The site on this ferredoxin, from the Bacteria candidate phyla, posed a mixed chemical problem. Its helices and loops placed nonpolar side chains beside serines, a lysine and exposed backbone, so a binder had to cover greasy surface without leaving polar groups unpaired. The binder was a nanobody, numbered sequentially along its chain. All structures and outcomes were computed, with nothing measured at the bench.

Target sequence: MDTEKIKIGKLMIDRNLCIGAASCIAVAPSTFELDPDNKAVLRRKAMPPTSDATARADLEDQGVDDEMLLLAAKSCPTQAIIVYDEEGKQIYP

Starting nanobody: QVQLVESGGGLVQPGGSLRLSCAASGFTDPIVLMNWYRQVPGQGLEWVTSIFLSGKAVYADSVKGRFTVSRDNPKSTVSLQMNSLKPEDTGVYYCMADTDDYGGPQHWGQGTQVTVSS

The two are predicted to dock like this:
């Protein structure tokens, strides 16, 4: 299999950068939600939402693909959503 | 040289309408998401709307039903129709382009001023 295609291995949210813009929720509502402090958090399968680094396999996705998750991150004006590939390398920002 | 240029801002009374444009040039990768933000006086940057390459649009709750974003891919232009404007909509409106490349800086326009005032 050709491994040159970038795939997401994990996501993380920097709560200090997040301003509650909610663009990520609008782009990928299955995976993102706002917490009570108006910060974006990652929705997880059978676990509470978190801003901590979360493996791609643990995310609620309802069929959302990695391209859409990357677009949700790109929509954030403060670049608060950190995207890592399957090797753990940061690929966004 | 990559460039985004906003236009169409101005002074309008409450309840009025404005149409903003964002013209993109010099991009070598497809613009997969075009975003509108606004800088409100005394506050931080606020997300307004985003439009996908497909033409699908998503909106902040504060503008749903009043603003409509549209995209003309052959002309590399995105428009934001703003109706029923309120004083709270006053700010500098910026477009920002996301391409399908990974990493790199965000591409921002210079901004256009929208003032909603009696």

Each design was compared with the parent sequence, the best found up to that point. All substitutions were in the nanobody.

## Design 1

The first substitution was D to S at position 98 in CDR3, where the aspartate had rested against target K74. Computed binding went up, and this became the parent sequence. The serine hydrogen-bonded to the K74 backbone, probably because a small hydroxyl could act as a donor where a carboxylate could not.

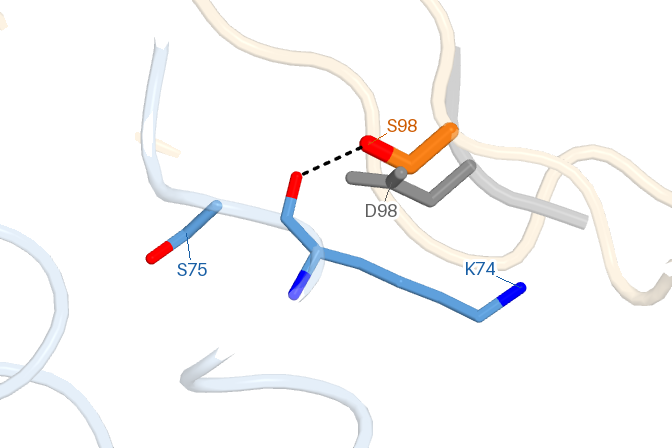
D to S at position 98, with the old side chain gray, the new one orange, and target K74 and S75 blue. Only one of the repeated predictions is pictured each time, with dashes for its possible hydrogen bonds; a bond that most other predictions lack is treated as absent in the text.

## Design 2

This design combined D to N at position 100 with G to W at position 103. D100 had grazed target T3 and K74, and G103 target I91, Y92 and P93. The predicted loss was large. No reliable pose emerged, leaving the cause unresolved.

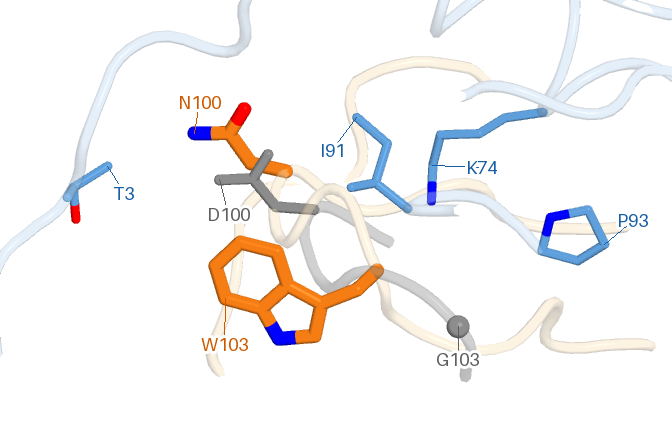
D to N at position 100 and G to W at 103, with target T3, K74, I91 and P93.

## Design 3

F to L at position 52 in CDR2 accompanied Q to N at position 106 in CDR3. F52 had contacted target V27 and M68, while Q106 had hydrogen-bonded to the target's C76 backbone and lain against Q79. The result was a poorer predicted binder.

The nanobody shifted, putting L52 against target A26 and V27 and bonding N106 to the K74 backbone. New contacts, including a salt bridge from binder D101 to target K74, apparently failed to offset losses such as the bond from binder Y37 to the target's S75 backbone.

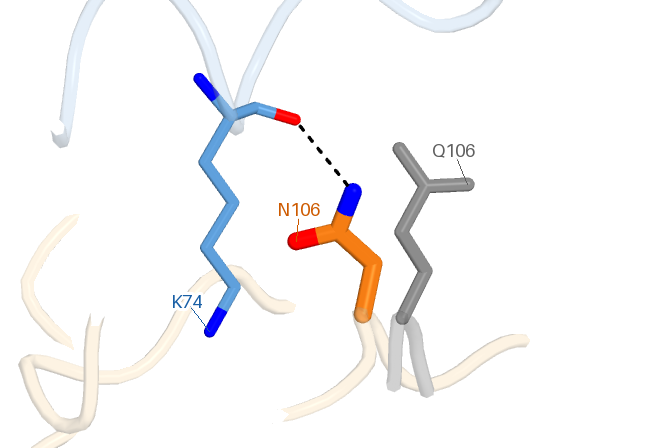
Q to N at position 106 beside target K74, with the old binder laid onto the new pose.

## Design 4

Q to N at position 106 was tried alone, shortening the side chain that had reached target C76 and Q79. Computed binding fell sharply. The asparagine bonded to target Y92 instead, and binder F52 lost target V27. Glutamine's extra methylene was probably needed to reach the C76 backbone.

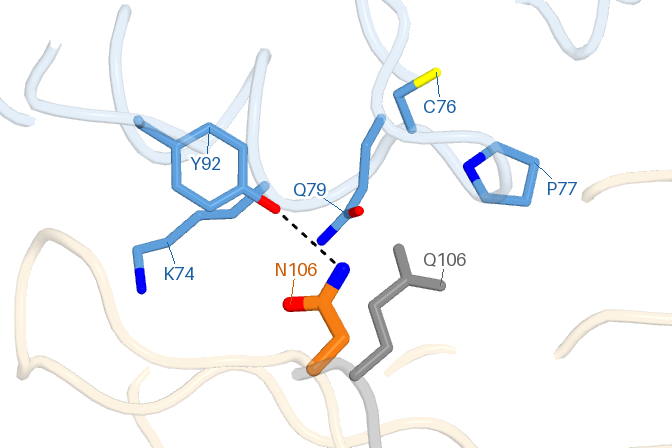
Q to N at position 106, with target K74, C76, P77, Q79 and Y92.

## Design 5

S to N at position 50 replaced a CDR2 residue that had only brushed target S75. This was predicted to be harmful. N50 made glancing contact with target S23, A26 and V27. Binder M96 took over from L33 against target S75, and S98 lost its hydrogen bond, suggesting that the larger amide disturbed the fit nearby.

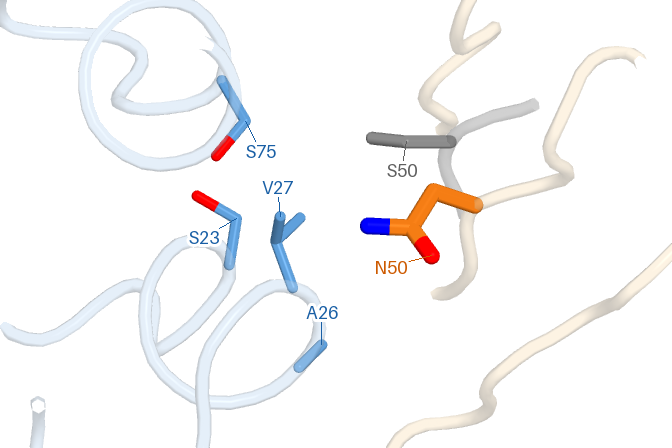
S to N at position 50, with target S23, A26, V27 and S75.

## Design 6

The substitutions were L to W at position 33 in CDR1, F to M at position 52 and D to E at position 101. L33 had touched target S75, F52 had met V27 and M68, and D101's backbone had bonded to K74. Together they were predicted to destabilize the complex severely. The nanobody could not be placed with confidence. Crowding by tryptophan was plausible but untested.

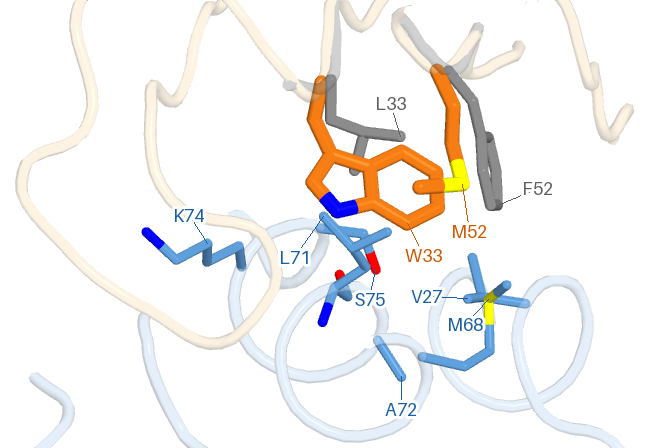
L to W at position 33 and F to M at 52, laid onto the earlier pose near target V27, M68, L71 and S75.

## Design 7

Y to P at position 102 was paired with G to P at position 103. Y102 had covered target I6 and L70, and G103 had skimmed the target's C-terminus. This was a far poorer predicted binder, with no dependable pose. Consecutive prolines may have forced CDR3 into an unsuitable shape.

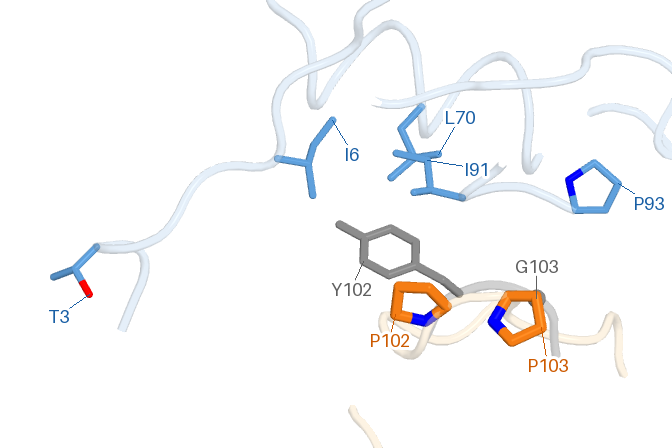
Y to P at position 102 and G to P at 103, with target I6, L70, I91 and P93.

## Design 8

D to P at position 100 replaced a residue in marginal contact with target T3 and K74. The substitution was predicted to be harmless but offered no gain, so the parent sequence stayed. Proline grazed target L70 and K74. Binder Y102 gained target I91, perhaps balancing the loss of S98's hydrogen bond and of F52's contact with target V27.

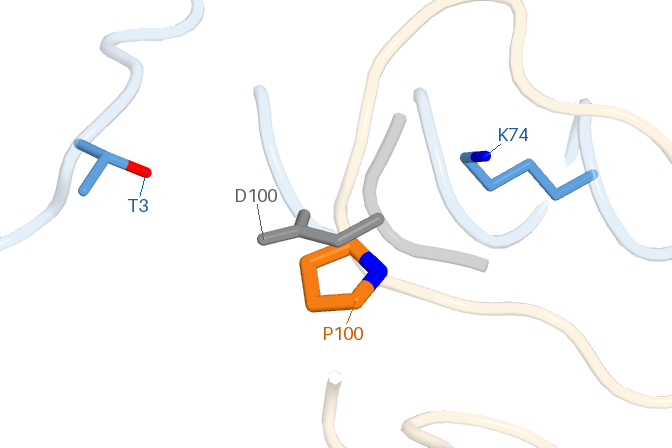
D to P at position 100, with target T3 and K74.

## Design 9

This design carried T to D at position 99 and Q to S at position 106. T99's backbone had bonded to target K74, and Q106 had engaged C76 and Q79. Computed binding went down.

D99 scarcely reached target K74, whose backbone now bonded to S106 and no longer to S98. Binder Y37 gained a bond to target S23, among other new contacts, but the original network seemed preferable. Neither substitution could be blamed alone.

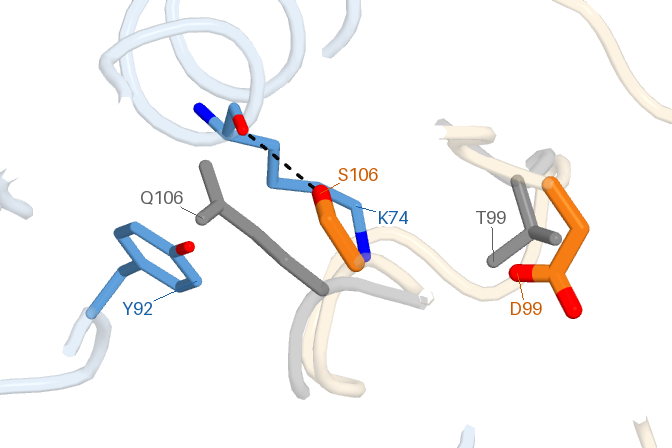
T to D at position 99 and Q to S at 106 near target K74 and Y92, with the old binder laid onto the new pose.

## Design 10

S to W at position 98, T to S at position 99 and G to D at position 103 came together. S98 and T99 had bonded to target K74, while G103 had lain at the interface's edge. A large predicted loss followed, and the pose became uncertain. Bulk at position 98 was one possible cause.

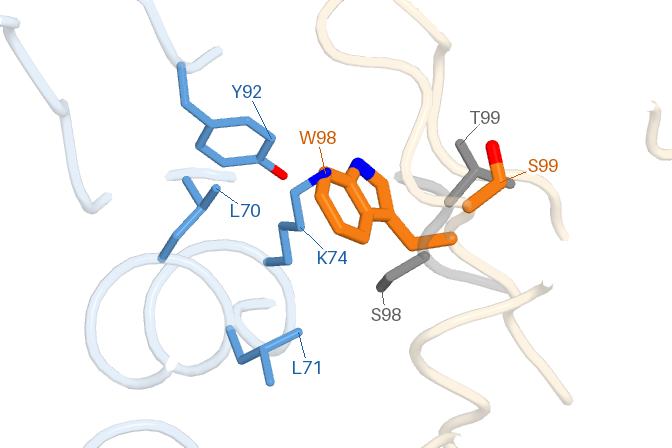
S to W at position 98 and T to S at 99, laid onto the earlier pose near target L70, L71, K74 and Y92.

## Design 11

Y to L at position 102 changed the residue lying against target I6 and L70. This gave a better predicted binder and was carried forward. Leucine kept the same partners, so the contacts alone did not explain the gain, though an aliphatic side chain may have nested better between them.

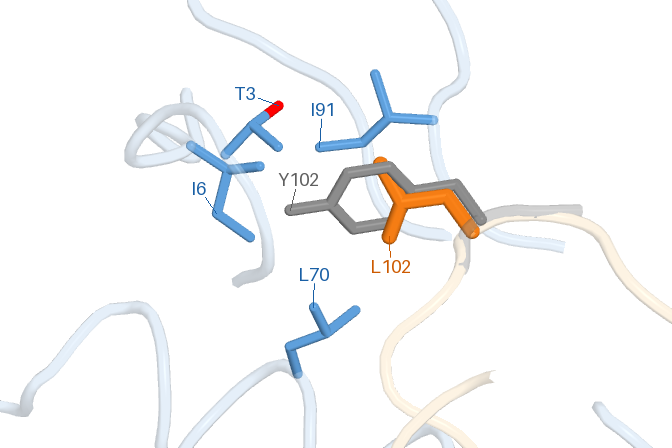
Y to L at position 102, with target T3, I6, L70 and I91.

## Design 12

S to G at position 98 was combined with Q to N at position 106. S98 had touched target K74 and bonded to its backbone, and Q106 had bonded to that of C76. Computed binding dropped steeply, and no trustworthy pose remained. Weakening both polar anchors probably mattered, although N106 had already been very costly alone.

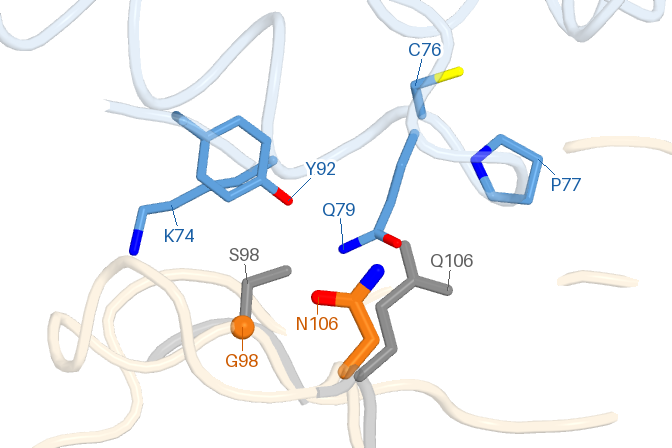
S to G at position 98 and Q to N at 106, laid onto the earlier pose near target K74, C76 and Q79.

## Design 13

S to W at position 98 was tested alone, replacing the hydroxyl bonded to the target's K74 backbone. It was predicted to be very harmful, leaving no well-defined complex. The indole probably could neither fit nor reproduce that bond, which could also account for design 10.

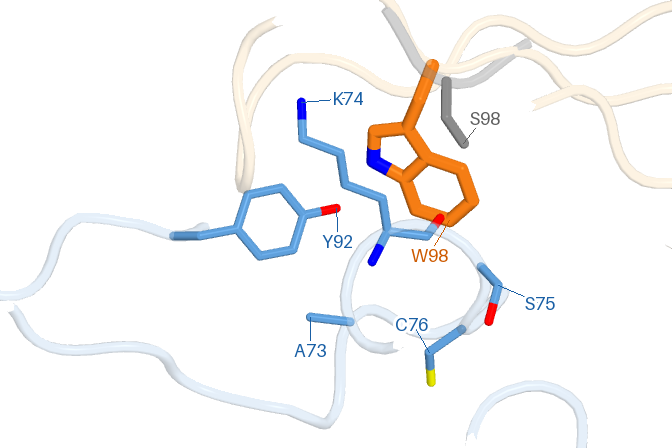
S to W at position 98, laid onto the earlier pose near target A73, K74, S75 and C76.

## Design 14

L to T at position 33 came with F to Y at position 52. The old residues had contacted target S75 and target V27 and M68, respectively. The predicted loss was severe, and the binding mode was unresolved. Both substitutions brought hydroxyls toward a largely nonpolar patch, which may have been unfavorable.

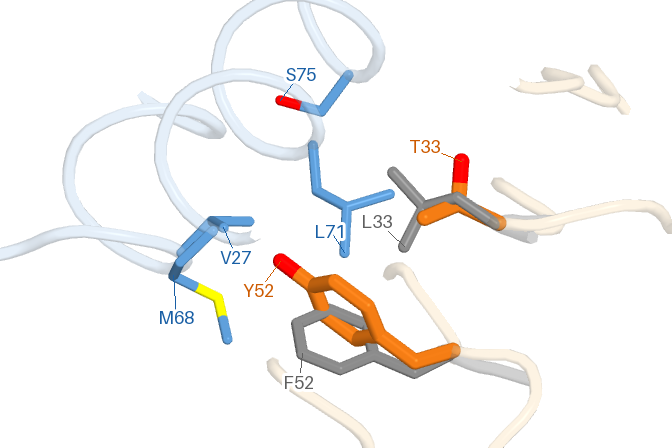
L to T at position 33 and F to Y at 52, laid onto the earlier pose near target V27, M68, L71 and S75.

## Design 15

The substitutions were L to I at position 33, F to L at position 52 and V to F at position 58. On the target, L33 had touched S75, F52 had touched V27 and M68, and V58 had touched A26. The combination was predicted to stabilize the complex and became the parent sequence.

I33 now spanned target L71, K74 and S75, L52 met M68 and L71, and F58 covered A26 and V27. The gain probably reflected better joint coverage of the helices, with no single substitution isolated.

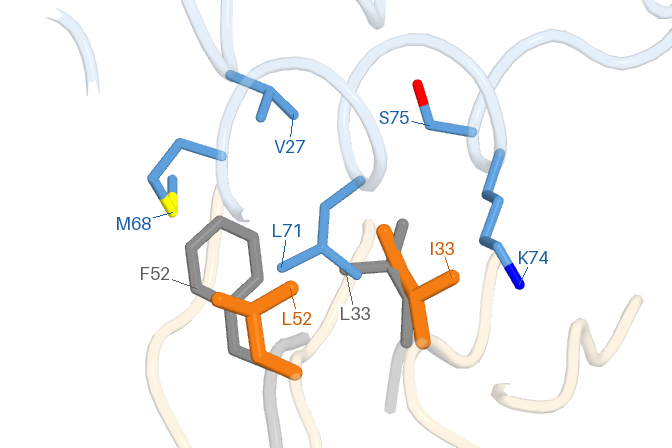
L to I at position 33 and F to L at 52, with target V27, M68, L71, K74 and S75.

## Design 16

K to R at position 56 in CDR2 accompanied G to L at position 103. K56 had lacked a stable partner, and G103 had skimmed target I91, Y92 and P93. The pair gave a predicted gain, and both were kept. R56 only brushed target M68 and L103 made no lasting contact, so the reason was unclear.

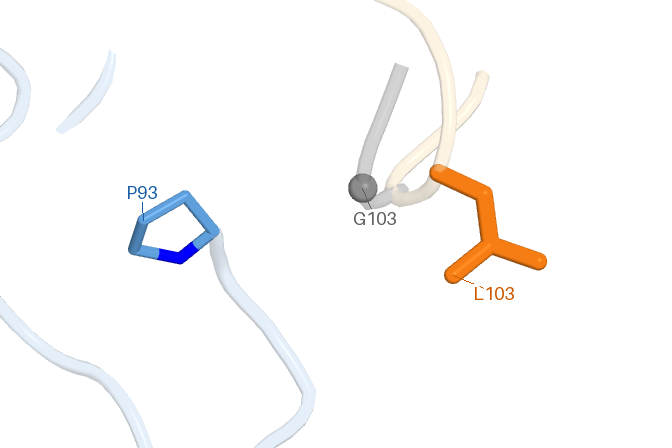
G to L at position 103, with target P93.

## Design 17

F to L at position 58 replaced the ring over target A26 and V27. Computed binding went down sharply. Leucine touched the same residues, but phenylalanine's broad face may have covered them more completely.

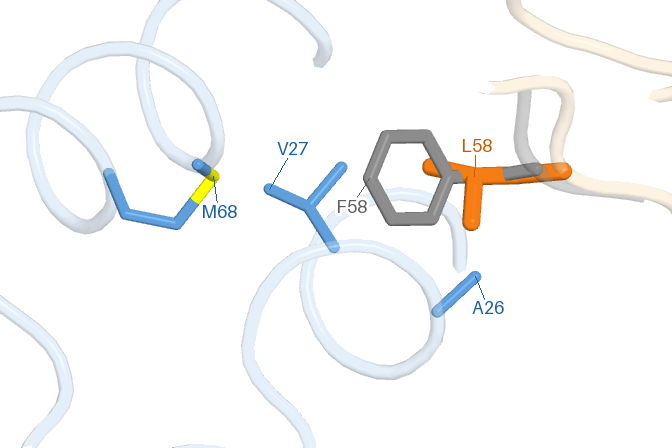
F to L at position 58, with target A26, V27 and M68.

## Design 18

I to V at position 33 shortened the side chain spanning target L71, K74 and S75. The result was a much poorer predicted binder. Valine kept L71 and K74 but lost S75, suggesting that the missing carbon had filled an important space.

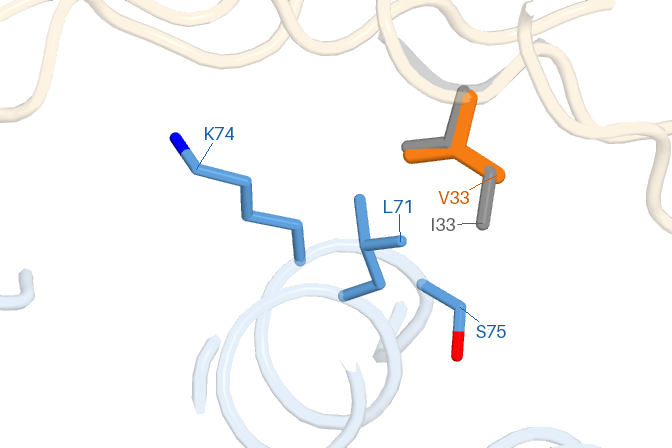
I to V at position 33, with target L71, K74 and S75.

## Design 19

L to S at position 103 changed a residue with no persistent target contact. Computed binding was essentially unchanged, and the parent sequence stayed. Serine also found no partner, implying that leucine's bulk had contributed little.

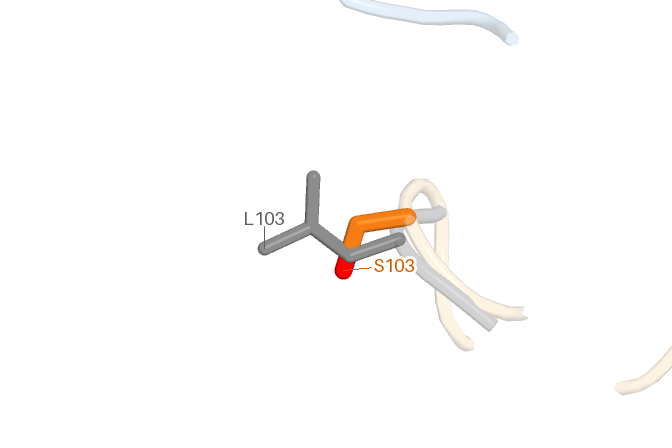
L to S at position 103, with no target residue close enough to be drawn.

## What the predictions favored

Design 16 was the best overall, a far better predicted binder than the start, with a confidently modelled interface. It carried the substitutions from designs 1, 11, 15 and 16.

Final nanobody: QVQLVESGGGLVQPGGSLRLSCAASGFTDPIVIMNWYRQVPGQGLEWVTSILLSGRAFYADSVKGRFTVSRDNPKSTVSLQMNSLKPEDTGVYYCMASTDDLLGPQHWGQGTQVTVSS

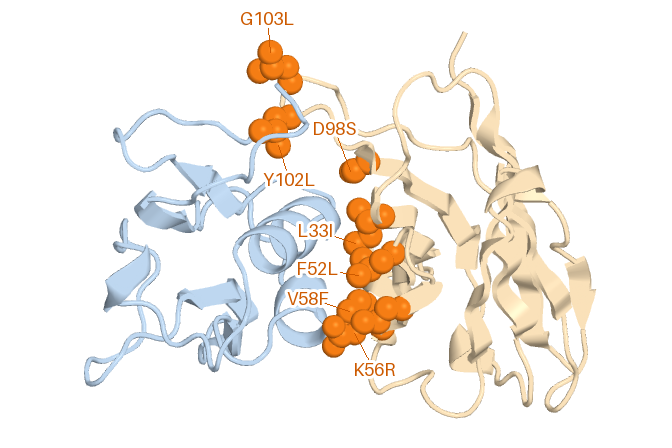
The final complex, with the target pale blue, the binder pale orange, and side chains that differ from the start as orange spheres.

The predictions favored closely fitted nonpolar side chains on the target's helices: isoleucine at binder position 33 against L71, K74 and S75, leucine at 52 against M68 and L71, phenylalanine at 58 over A26 and V27, and leucine at 102 against L70 and loop residue I6. Binder V32 also met target L71, while framework L45, W47 and W108 covered the surface around target I19, A21, S23 and P77.

The target's backbone called for polar groups with the right reach: a small hydroxyl at binder position 98 for K74, framework Y37 for S75, and glutamine at 106 for C76. The backbone of binder T99 also bonded to target K74.

Peripheral positions 100 and 103 tolerated some variation. The predictions argued against shortening I33, F58 or Q106, enlarging S50 to asparagine, placing tryptophan at 98, or putting prolines at both 102 and 103.